# Redesigning a two-helix interface on a LuxR family regulator

The target is a LuxR family transcriptional regulator from Sphingomonadaceae, shown here as a sequence that may be only one domain of it. Proteins of this family typically bind DNA through a helix-turn-helix domain.

Target sequence: MEYFGENRLTARECEVLDLVSHGLSAKAIARRIAIAPRTVERHIDNVRLKVGGRNRAHMIARAWANGLLVITRSTHGVSAAL

The binder is a 73-residue minibinder.

Starting design: PSPIEILIPIAIDAYKDERAEFRKEMIKNHKGPPSEDEEDQFLKDFAKEVFGPLPGIGEIVQKEFIRQVRALQ

Modelled complex:
Amino acid sequence: MEYFGENRLTARECEVLDLVSHGLSAKAIARRIAIAPRTVERHIDNVRLKVGGRNRAHMIARAWANGLLVITRSTHGVSAAL
Amino acid sequence: PSPIEILIPIAIDAYKDERAEFRKEMIKNHKGPPSEDEEDQFLKDFAKEVFGPLPGIGEIVQKEFIRQVRALQ
């Protein structure tokens, strides 16, 4: 996977990426994880640059292709199904 | 929801913004508004760039995205 090493995501960035991939706004994410919306936007920008996306959709598509995201329709928040 | 159901609406929002900017730049540079062919090529290029990284389903997602954008016109 080409994203390890120089492009490693932090734990917070992984969390933000997952929530963005489900369509949550930066404000909604900020409320969920109790940080400032500006900090969420910074995390999104960092993820986009690390993943190599030129926009949010491109970022998400690349994250899926590189194994950074797992989408589980009925088991969100329950890890046992993975 | 499937990756397609999540990704396409997010991509449509990004496309609308980038299309608006593309049109503004062409008008500002004295080229006039993009032709129908130029608009269509922009849409295809956007879809290929965004969805091309998806292994196995990239072409399917590109076609469905383009279909949905065209349906909005």

Nothing here was measured at the bench: every structure, contact and outcome below is a structure prediction model's output.

The starting design sits on a target surface with two characters. One is greasy: Ala57, Ile60, Ala61, Trp64 and Ala65, all on target helices. The other is polar and positively charged: Arg54 and Asn55 in a loop, with Arg56, His58 and Arg62 on the helix that follows.

The binder's first helix lays Pro3, Leu7 and Ile10 along the greasy part. Further along the same helix, Ala14 rests on the target's Asn55, and Glu18 forms a salt bridge with Arg54 and a hydrogen bond to Asn55. On the second helix, Glu49 contacts Arg54 and His58, pairs its charge with Arg54, and hydrogen-bonds to His58 through its own backbone. Val50 covers Ala57 and His58. The loop after it brings Pro53 to Arg62, Leu54 to Ala61 and Trp64, and Pro55 to Ala65.

Each mutant below is built from the running best, which at the outset is the starting design.

## L7A and P53R

Mutant L7A, P53R against the running best: predicted to be far worse. The starting design remains the reference. Leu7, on the first helix, fills the space between the target's Ala57, Ile60 and Trp64, while Pro53, in the loop, rests on Arg62. The model finds no reliable placement for the mutant, so its new contacts can't be read. A likely factor is size: alanine offers Trp64 much less greasy surface than leucine. The two mutations came together, so neither can be blamed alone.

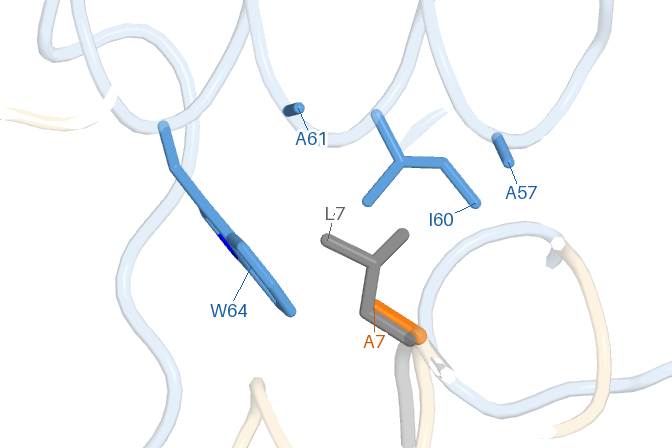
Close-up of L7A laid onto the earlier design's pose, with the old side chain in gray, the new one in orange and target residues Ala57, Ile60, Ala61 and Trp64 in blue. Throughout, dashed lines are the polar contacts of just the one model drawn; only those that persist from model to model count as bonds in the text.

## P1S, I6D, A14L and E49D

Computed for P1S, I6D, A14L and E49D together: much weaker binding to the target. The running best is unchanged. Pro1 and Ile6 make only marginal contacts, with Arg73 and with Ser21 and His22 of the target. Ala14 and Glu49 are more engaged, at Asn55 and at Arg54 and His58. The predicted pose is too uncertain to show what replaces those contacts. Aspartate keeps the negative charge of Glu49 but is shorter, which may cost it some of its reach. The other three mutations could matter just as much.

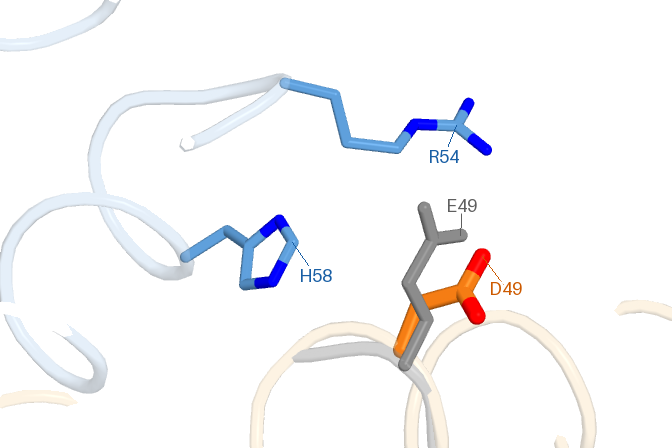
Close-up of E49D laid onto the earlier design's pose, with target residues Arg54 and His58.

## A14L and P55Y

The way I see it, A14L with P55Y is a heavy loss for predicted binding, and the starting design stays in place. Ala14 is a small residue facing the target's Asn55, and Pro55 sits in the binder's loop against Ala65. Both mutations add bulk, and the model no longer settles on a pose. Leucine has nothing polar to offer Asn55, which may be part of the problem, though the tyrosine at 55 is an equally open suspect.

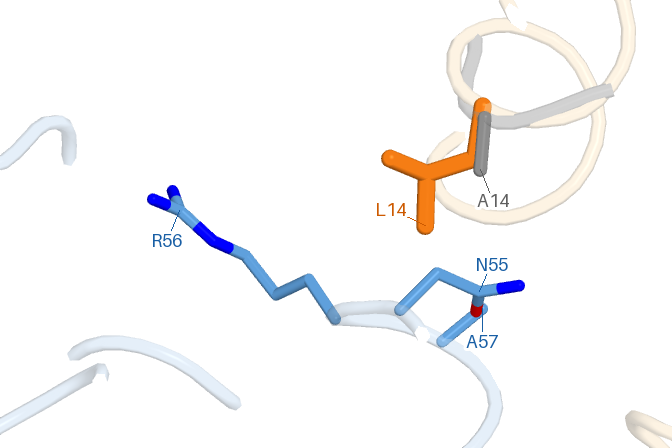
Close-up of A14L laid onto the earlier design's pose, with target residues Asn55, Arg56 and Ala57.

## P3V and V50H

The P3V, V50H variant was built from the running best. Toward the target, it is predicted to be much the weaker binder, so it is set aside. Pro3, near the start of the first helix, touches Trp64. Val50, on the second helix, covers Ala57 and His58 of the target. With the mutant's pose unresolved, the fate of those contacts is unknown. Histidine is larger and more polar than valine, so it is probably a poorer partner for Ala57; the share owed to P3V can't be separated.

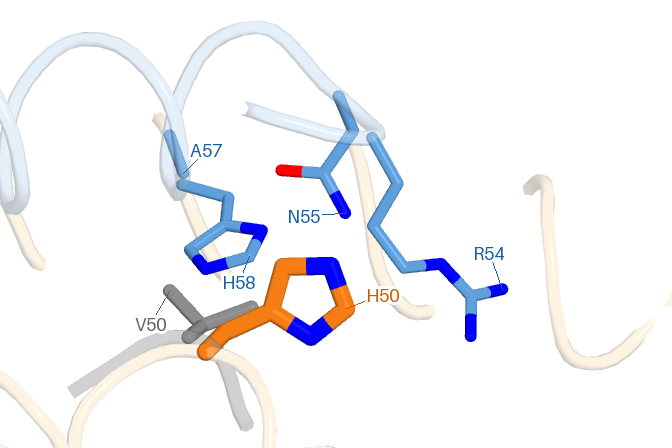
Close-up of V50H laid onto the earlier design's pose, with target residues Arg54, Asn55, Ala57 and His58.

## I10Y and A14H

The I10Y, A14H variant probably binds far less strongly, by the model's reckoning, and the running best is still the starting design. Ile10 lies one helical turn before Ala14, and it packs against the target's Arg56, Ala57 and Ile60, while Ala14 meets Asn55. Both mutations put a large ring where a smaller side chain had been. Crowding is a reasonable inference, but the model gives no trustworthy pose in which to see it.

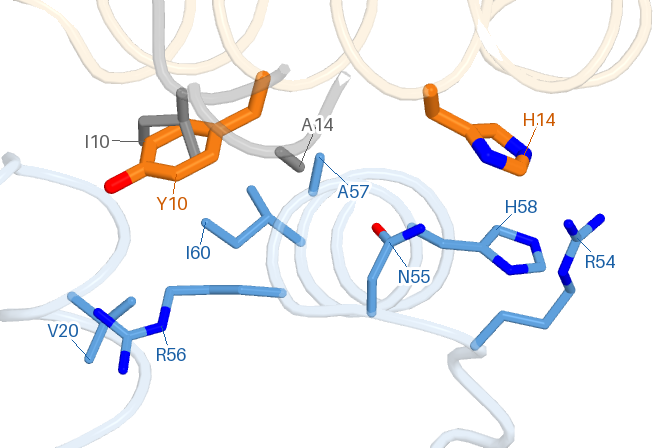
Close-up of I10Y and A14H, with target residues Val20, Arg54, Asn55, Arg56, Ala57, His58 and Ile60.

## I10L, A14G, F46V and E49D

Mutant I10L, A14G, F46V, E49D against the running best: predicted worse, and not adopted. This time the contacts can be compared. Leu10 keeps Ala57 but loses Arg56 and Ile60, so even a swap between two greasy residues of equal size costs contact here. Gly14 only grazes Asn55, and Val46 gives up the faint touch that Phe46 had there. Asp49 holds its salt bridge with Arg54, but its packing on Arg54 and His58 disappears, as does the backbone hydrogen bond to His58. Elsewhere, Val50 loses Ala57 and Pro53 loses Arg62. The shorter acid may explain the thinner contact at position 49, but the overall loss belongs to the set.

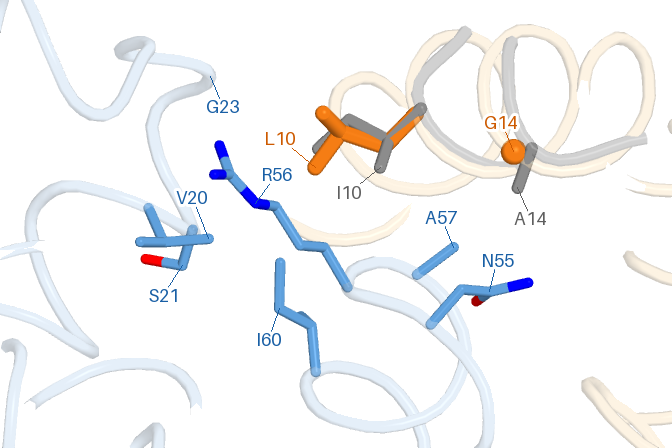
Close-up of I10L and A14G, with target residues Val20, Ser21, Gly23, Asn55, Arg56, Ala57 and Ile60.

## L7M and L54V

Computed for L7M with L54V: much weaker binding to the target. The starting design is kept. Leu7 and Leu54 approach Trp64 from the helix and from the loop, with Leu7 also on Ala57 and Ile60 and Leu54 also on Ala61. Both replacements are still greasy, so polarity isn't the issue. Shape may be: methionine is longer and more flexible than leucine, and valine is shorter. The pose is not dependable enough to say which mutation does the damage.

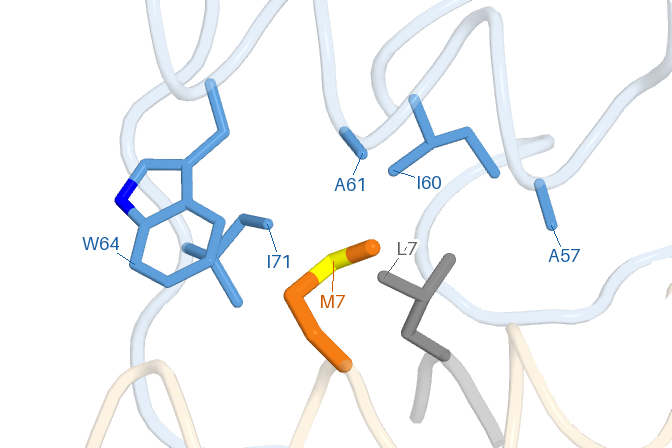
Close-up of L7M, with target residues Ala57, Ile60, Ala61, Trp64 and Ile71.

## P1Q, I6V, I10M and E18Y

The way I see it, P1Q, I6V, I10M and E18Y together are a loss for predicted binding, and the running best stands. Pro1 and Ile6 sit at the margin, near the target's Arg73 and near Ser21 and His22. Ile10 packs on Arg56, Ala57 and Ile60, and Glu18 holds Arg54 by charge and Asn55 by a hydrogen bond. Tyrosine has no negative charge to offer Arg54, which is the simplest candidate reason. With no firm pose and four mutations at once, it remains a candidate.

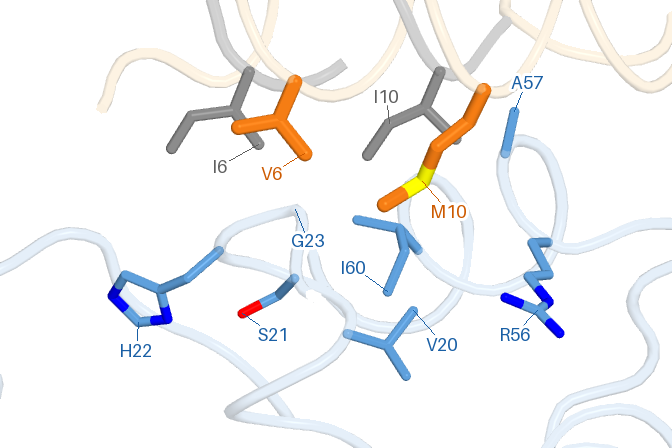
Close-up of I10M and I6V, with target residues Val20, Ser21, His22, Gly23, Arg56, Ala57 and Ile60.

## I6V, A11Y, E49K and V50L

The I6V, A11Y, E49K, V50L variant was built from the running best. Toward the target, it is predicted to be far the weaker binder, and it goes no further. Ile6 and Ala11 have only light contacts, the latter with Ala57. Glu49 and Val50 are neighbors on the second helix, facing Arg54, His58 and Ala57 of the target. Lysine turns the charge at 49 from negative to positive, so repulsion from Arg54 would be expected where there was attraction. The model offers no settled pose to confirm it, and the other mutations may contribute.

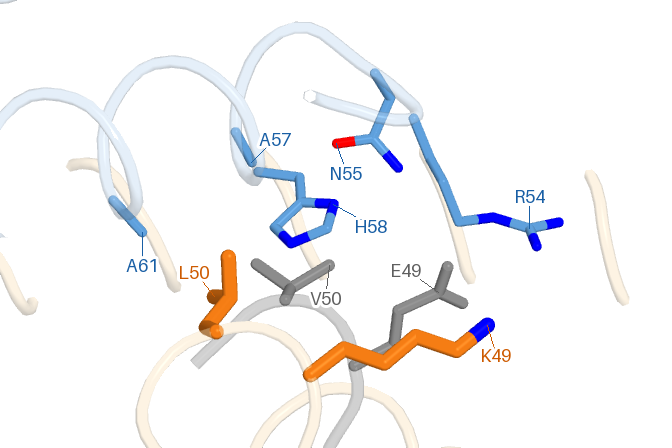
Close-up of V50L and E49K, with target residues Arg54, Asn55, Ala57, His58 and Ala61.

## A11V, E18Q, F46N and E49D

The A11V, E18Q, F46N, E49D variant probably binds far less strongly, according to the prediction, leaving the starting design as reference. Ala11 and Phe46 barely meet the target, at Ala57 and Asn55. Glu18 and Glu49 both pair with Arg54. Glutamine is close to glutamate in size but uncharged, so the salt bridge from position 18 can't form. That loss is a plausible contributor; the uncertain pose leaves the rest unassigned.

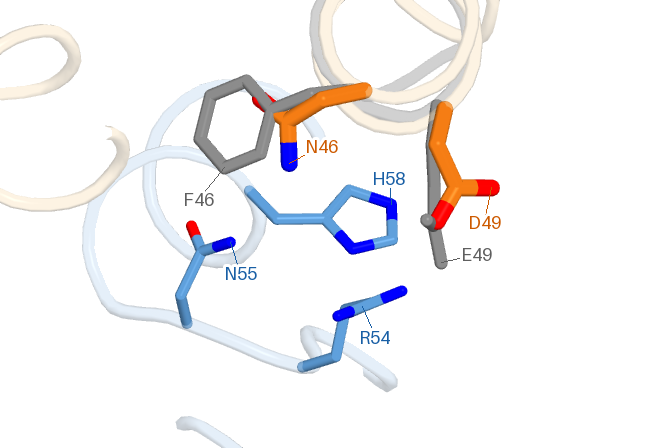
Close-up of E49D and F46N laid onto the earlier design's pose, with target residues Arg54, Asn55 and His58.

## L7T and P53T

Mutant L7T, P53T against the running best: much worse in the prediction, with no change of reference. Leu7 packs on the target's Ala57, Ile60 and Trp64; Pro53 lies on Arg62. Threonine is smaller than leucine and carries a hydroxyl, a weak match for such a greasy patch. That inference concerns position 7 only, and the mutant has no confident pose that would reveal the part played by Thr53.

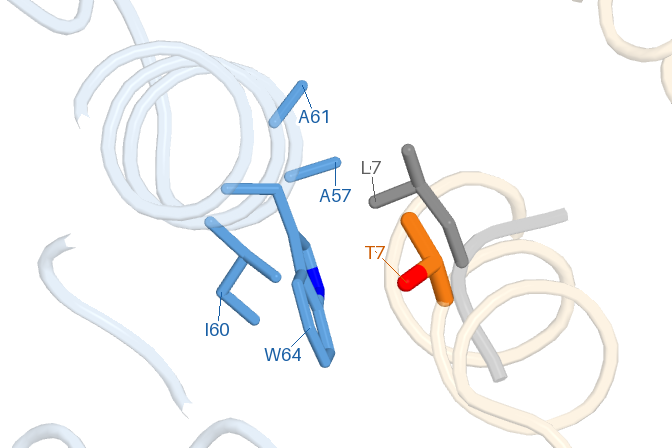
Close-up of L7T, with target residues Ala57, Ile60, Ala61 and Trp64.

## S2T, I10V, A14I and P55V

Computed for S2T, I10V, A14I and P55V together: much weaker binding to the target, so the running best holds. Ser2 has no lasting contact to lose. Ile10 packs on Arg56, Ala57 and Ile60, Ala14 on Asn55, and Pro55 on Ala65 of the target. At position 14, isoleucine puts a bulky, nonpolar side chain beside a polar asparagine, a doubtful pairing. Whether that drives the result is unclear, since the pose is unresolved and three other residues changed.

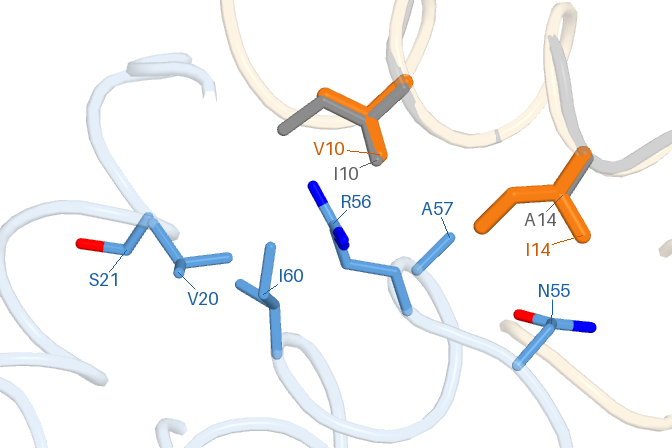
Close-up of I10V and A14I laid onto the earlier design's pose, with target residues Val20, Ser21, Asn55, Arg56, Ala57 and Ile60.

## S2K, A11G, E49L and P55V

The way I see it, S2K, A11G, E49L and P55V together are a severe loss for predicted binding, and the starting design remains the one to build on. Ser2 is free of the target, Ala11 only brushes Ala57, and Pro55 touches Ala65. Glu49 has the most to lose: leucine is similar in size but has no charge for Arg54. That is the likeliest single reason, yet the pose can't be trusted and the mutations weren't separated.

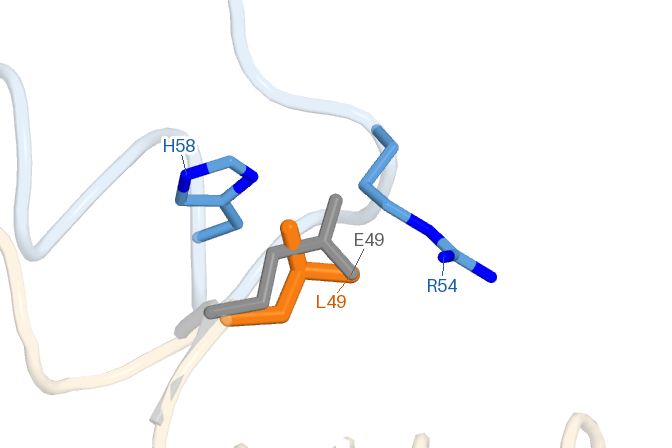
Close-up of E49L laid onto the earlier design's pose, with target residues Arg54 and His58.

## A14D and F46M

The A14D, F46M variant was built from the running best. Toward the target, it is predicted to be the stronger binder, and it becomes the new running best. Ala14 only packed on the target's Asn55. Asp14 keeps that contact, and its side chain adds hydrogen bonds to the backbone of Arg56 and Ala57. Phe46, which hardly met Asn55, becomes Met46, which packs on Arg54. Ile4 also gains contact with Trp64. A small acid suits this polar, positively charged stretch, which may explain the gain, but F46M came with it and the credit is shared.

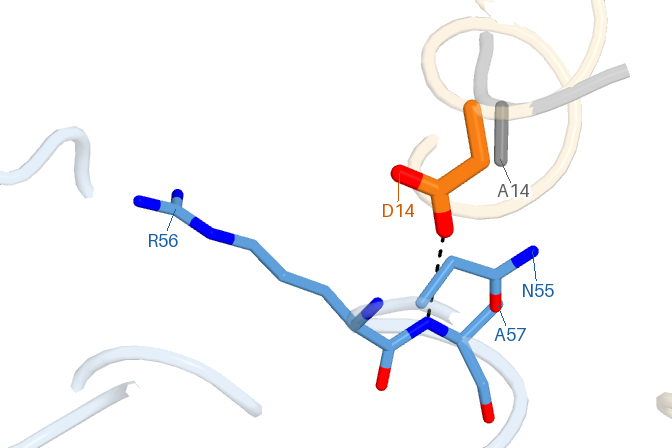
Close-up of A14D, with target residues Asn55, Arg56 and Ala57.

## I4W, I10M, E18Q and E49T

The I4W, I10M, E18Q, E49T variant probably binds far less strongly, in the model's estimate, so the A14D, F46M design stays the running best. Ile4 packs on Trp64, Ile10 on Arg56 and Ala57, and Glu18 and Glu49 each pair with the target's Arg54. The last two mutations remove both negative charges facing that arginine, a probable cost. The pose is too poorly defined to weigh this against the larger Trp4 or the more flexible Met10.

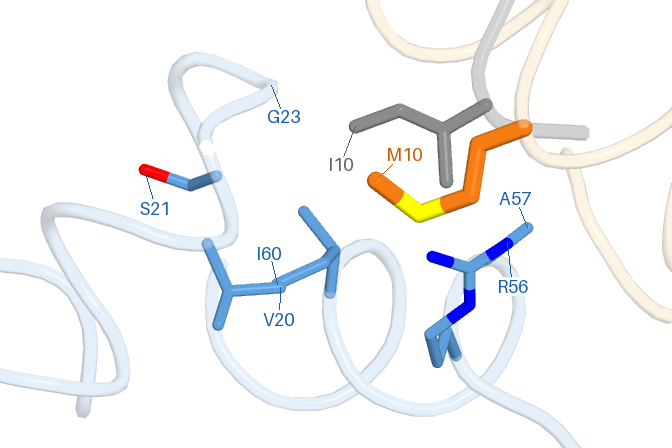
Close-up of I10M, with target residues Val20, Ser21, Gly23, Arg56, Ala57 and Ile60.

## I6S and I57F

Mutant I6S, I57F against the running best: predicted equivalent, so there is no reason to replace the reference. Ile6, on the first helix, packs on the target's His22, and Ser6 does the same despite being smaller and polar. Residue 57, in the binder's loop, has no steady contact as isoleucine or as phenylalanine. The unchanged contacts fit the unchanged outcome, and suggest that position 6 is at a forgiving edge.

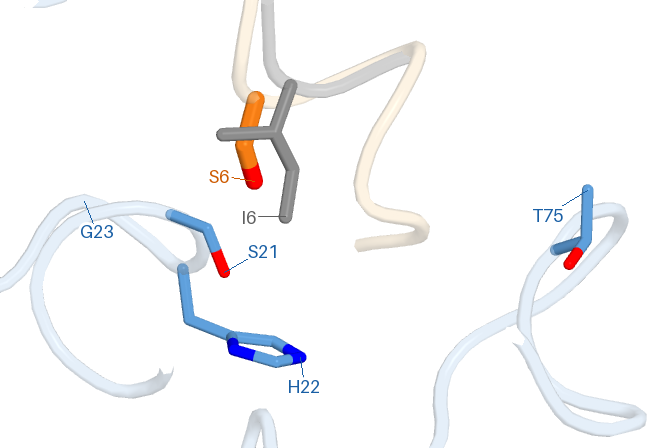
Close-up of I6S, with target residues Ser21, His22, Gly23 and Thr75.

## P9A, H30N, K44E and G52S

Computed for P9A, H30N, K44E and G52S together: much tighter binding to the target. This mutant becomes the new running best, on top of A14D and F46M. None of the four residues has a steady contact with the target, before or after. Position 9 is in the first helix, 30 in a loop, and 44 and 52 in the second helix. The gains appear next door, where Val50 now also packs on Arg54 and Pro53 on Ala61. Proline and glycine are generally poor helix formers, so a steadier binder fold is a fair inference. The contacts alone don't explain so large an effect.

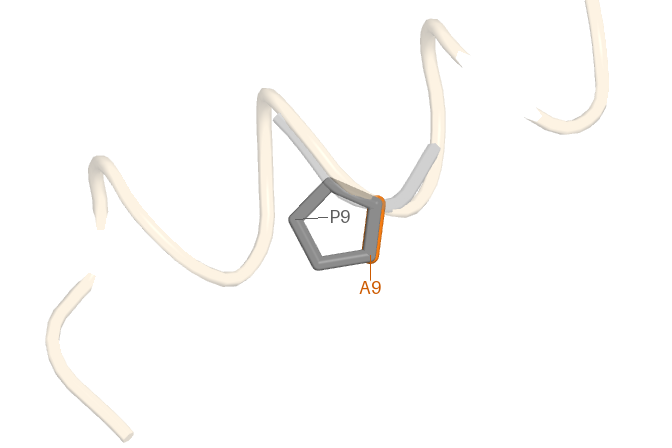
Close-up of P9A, where no target residue is close enough to be drawn.

## A9P and S52G

The way I see it, A9P with S52G is a very large loss for predicted binding, and the running best keeps Ala9 and Ser52. This mutant reverses two of the previous four mutations while leaving Asn30 and Glu44 in place, so it shows that the pair at 9 and 52 matters greatly, though not which of the two matters more. Neither residue touches the target in either form. The one recorded loss is Ile4's contact with Trp64. Again, weaker helices are the natural inference.

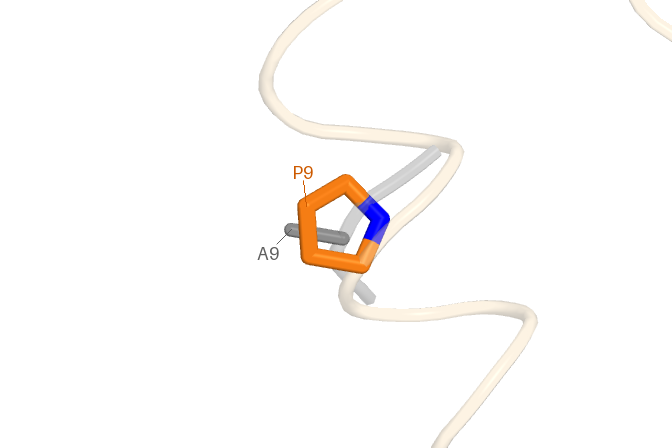
Close-up of A9P, where no target residue is close enough to be drawn.

## L7V, I10V, D14T and E18S

The L7V, I10V, D14T, E18S variant was built from the running best. Toward the target, it is predicted to be by far the weaker binder, and it is not kept. It changes four contact residues along one face of the first helix. Leu7 packs on Ala57, Ile60 and Trp64, and Ile10 on Arg56 and Ala57. Asp14 hydrogen-bonds to the backbone of Arg56 and Ala57 and now also pairs its charge with Arg56; Glu18 pairs with the target's Arg54. The mutant trims both greasy residues and removes both acids. Losing those charges is a likely contributor, but without a clear pose the four can't be ranked.

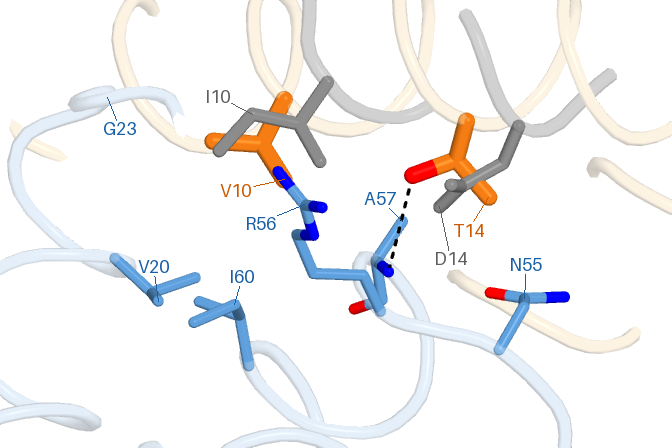
Close-up of I10V and D14T, with target residues Val20, Gly23, Asn55, Arg56, Ala57 and Ile60.

## The final design

The overall best is the design carrying A14D, F46M, P9A, H30N, K44E and G52S. It is predicted to be far better than the start, with a confident interface.

Final design: PSPIEILIAIAIDDYKDERAEFRKEMIKNNKGPPSEDEEDQFLEDMAKEVFSPLPGIGEIVQKEFIRQVRALQ

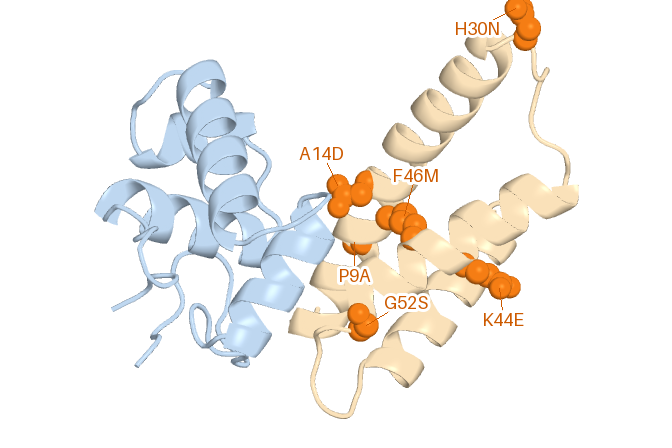
The whole final complex, with the target in pale blue, the binder in pale orange and the side chains that differ from the start as orange spheres.

## What this target wants from a binder

The predictions favor a binder that treats the two parts of the surface differently. Against the greasy part, the first helix supplies Pro3, Ile4, Leu7 and Ile10, and the loop adds Pro53 and Leu54. Trp64 is the center, touched by Pro3, Ile4, Leu7 and Leu54. Leucine at 7 and isoleucine at 10 are the safest choices: every replacement tried, whether smaller, larger or merely reshaped, came in a mutant predicted to be worse. Those mutants always carried other mutations, so the sensitivity is likely rather than proven.

Against the positively charged part, the predictions favor acids. Glu18 and Glu49 both pair with Arg54, and no mutant that replaced either one held its ground. Aspartate at 49 is a poor substitute despite its charge, since each mutant carrying it did worse, always in company. Position 14 favors aspartate, which reaches Asn55, Arg56 and the backbone of Ala57; leucine, isoleucine, histidine, glycine and threonine there all came in losing mutants. Methionine at 46 arrived with Asp14, so its own value is unknown.

Val50 bridges the two parts, and neither histidine nor leucine served in its place in the mutants tried. Position 6 is more tolerant, since serine there cost nothing in the prediction.

The last lesson lies away from the interface. Alanine at 9 and serine at 52 touch nothing on the target, yet reverting them together is predicted to undo a great deal. The predictions favor keeping proline and glycine out of those helix positions, keeping acids opposite the arginines, and avoiding bulky greasy residues beside Asn55 or positive charge facing Arg54.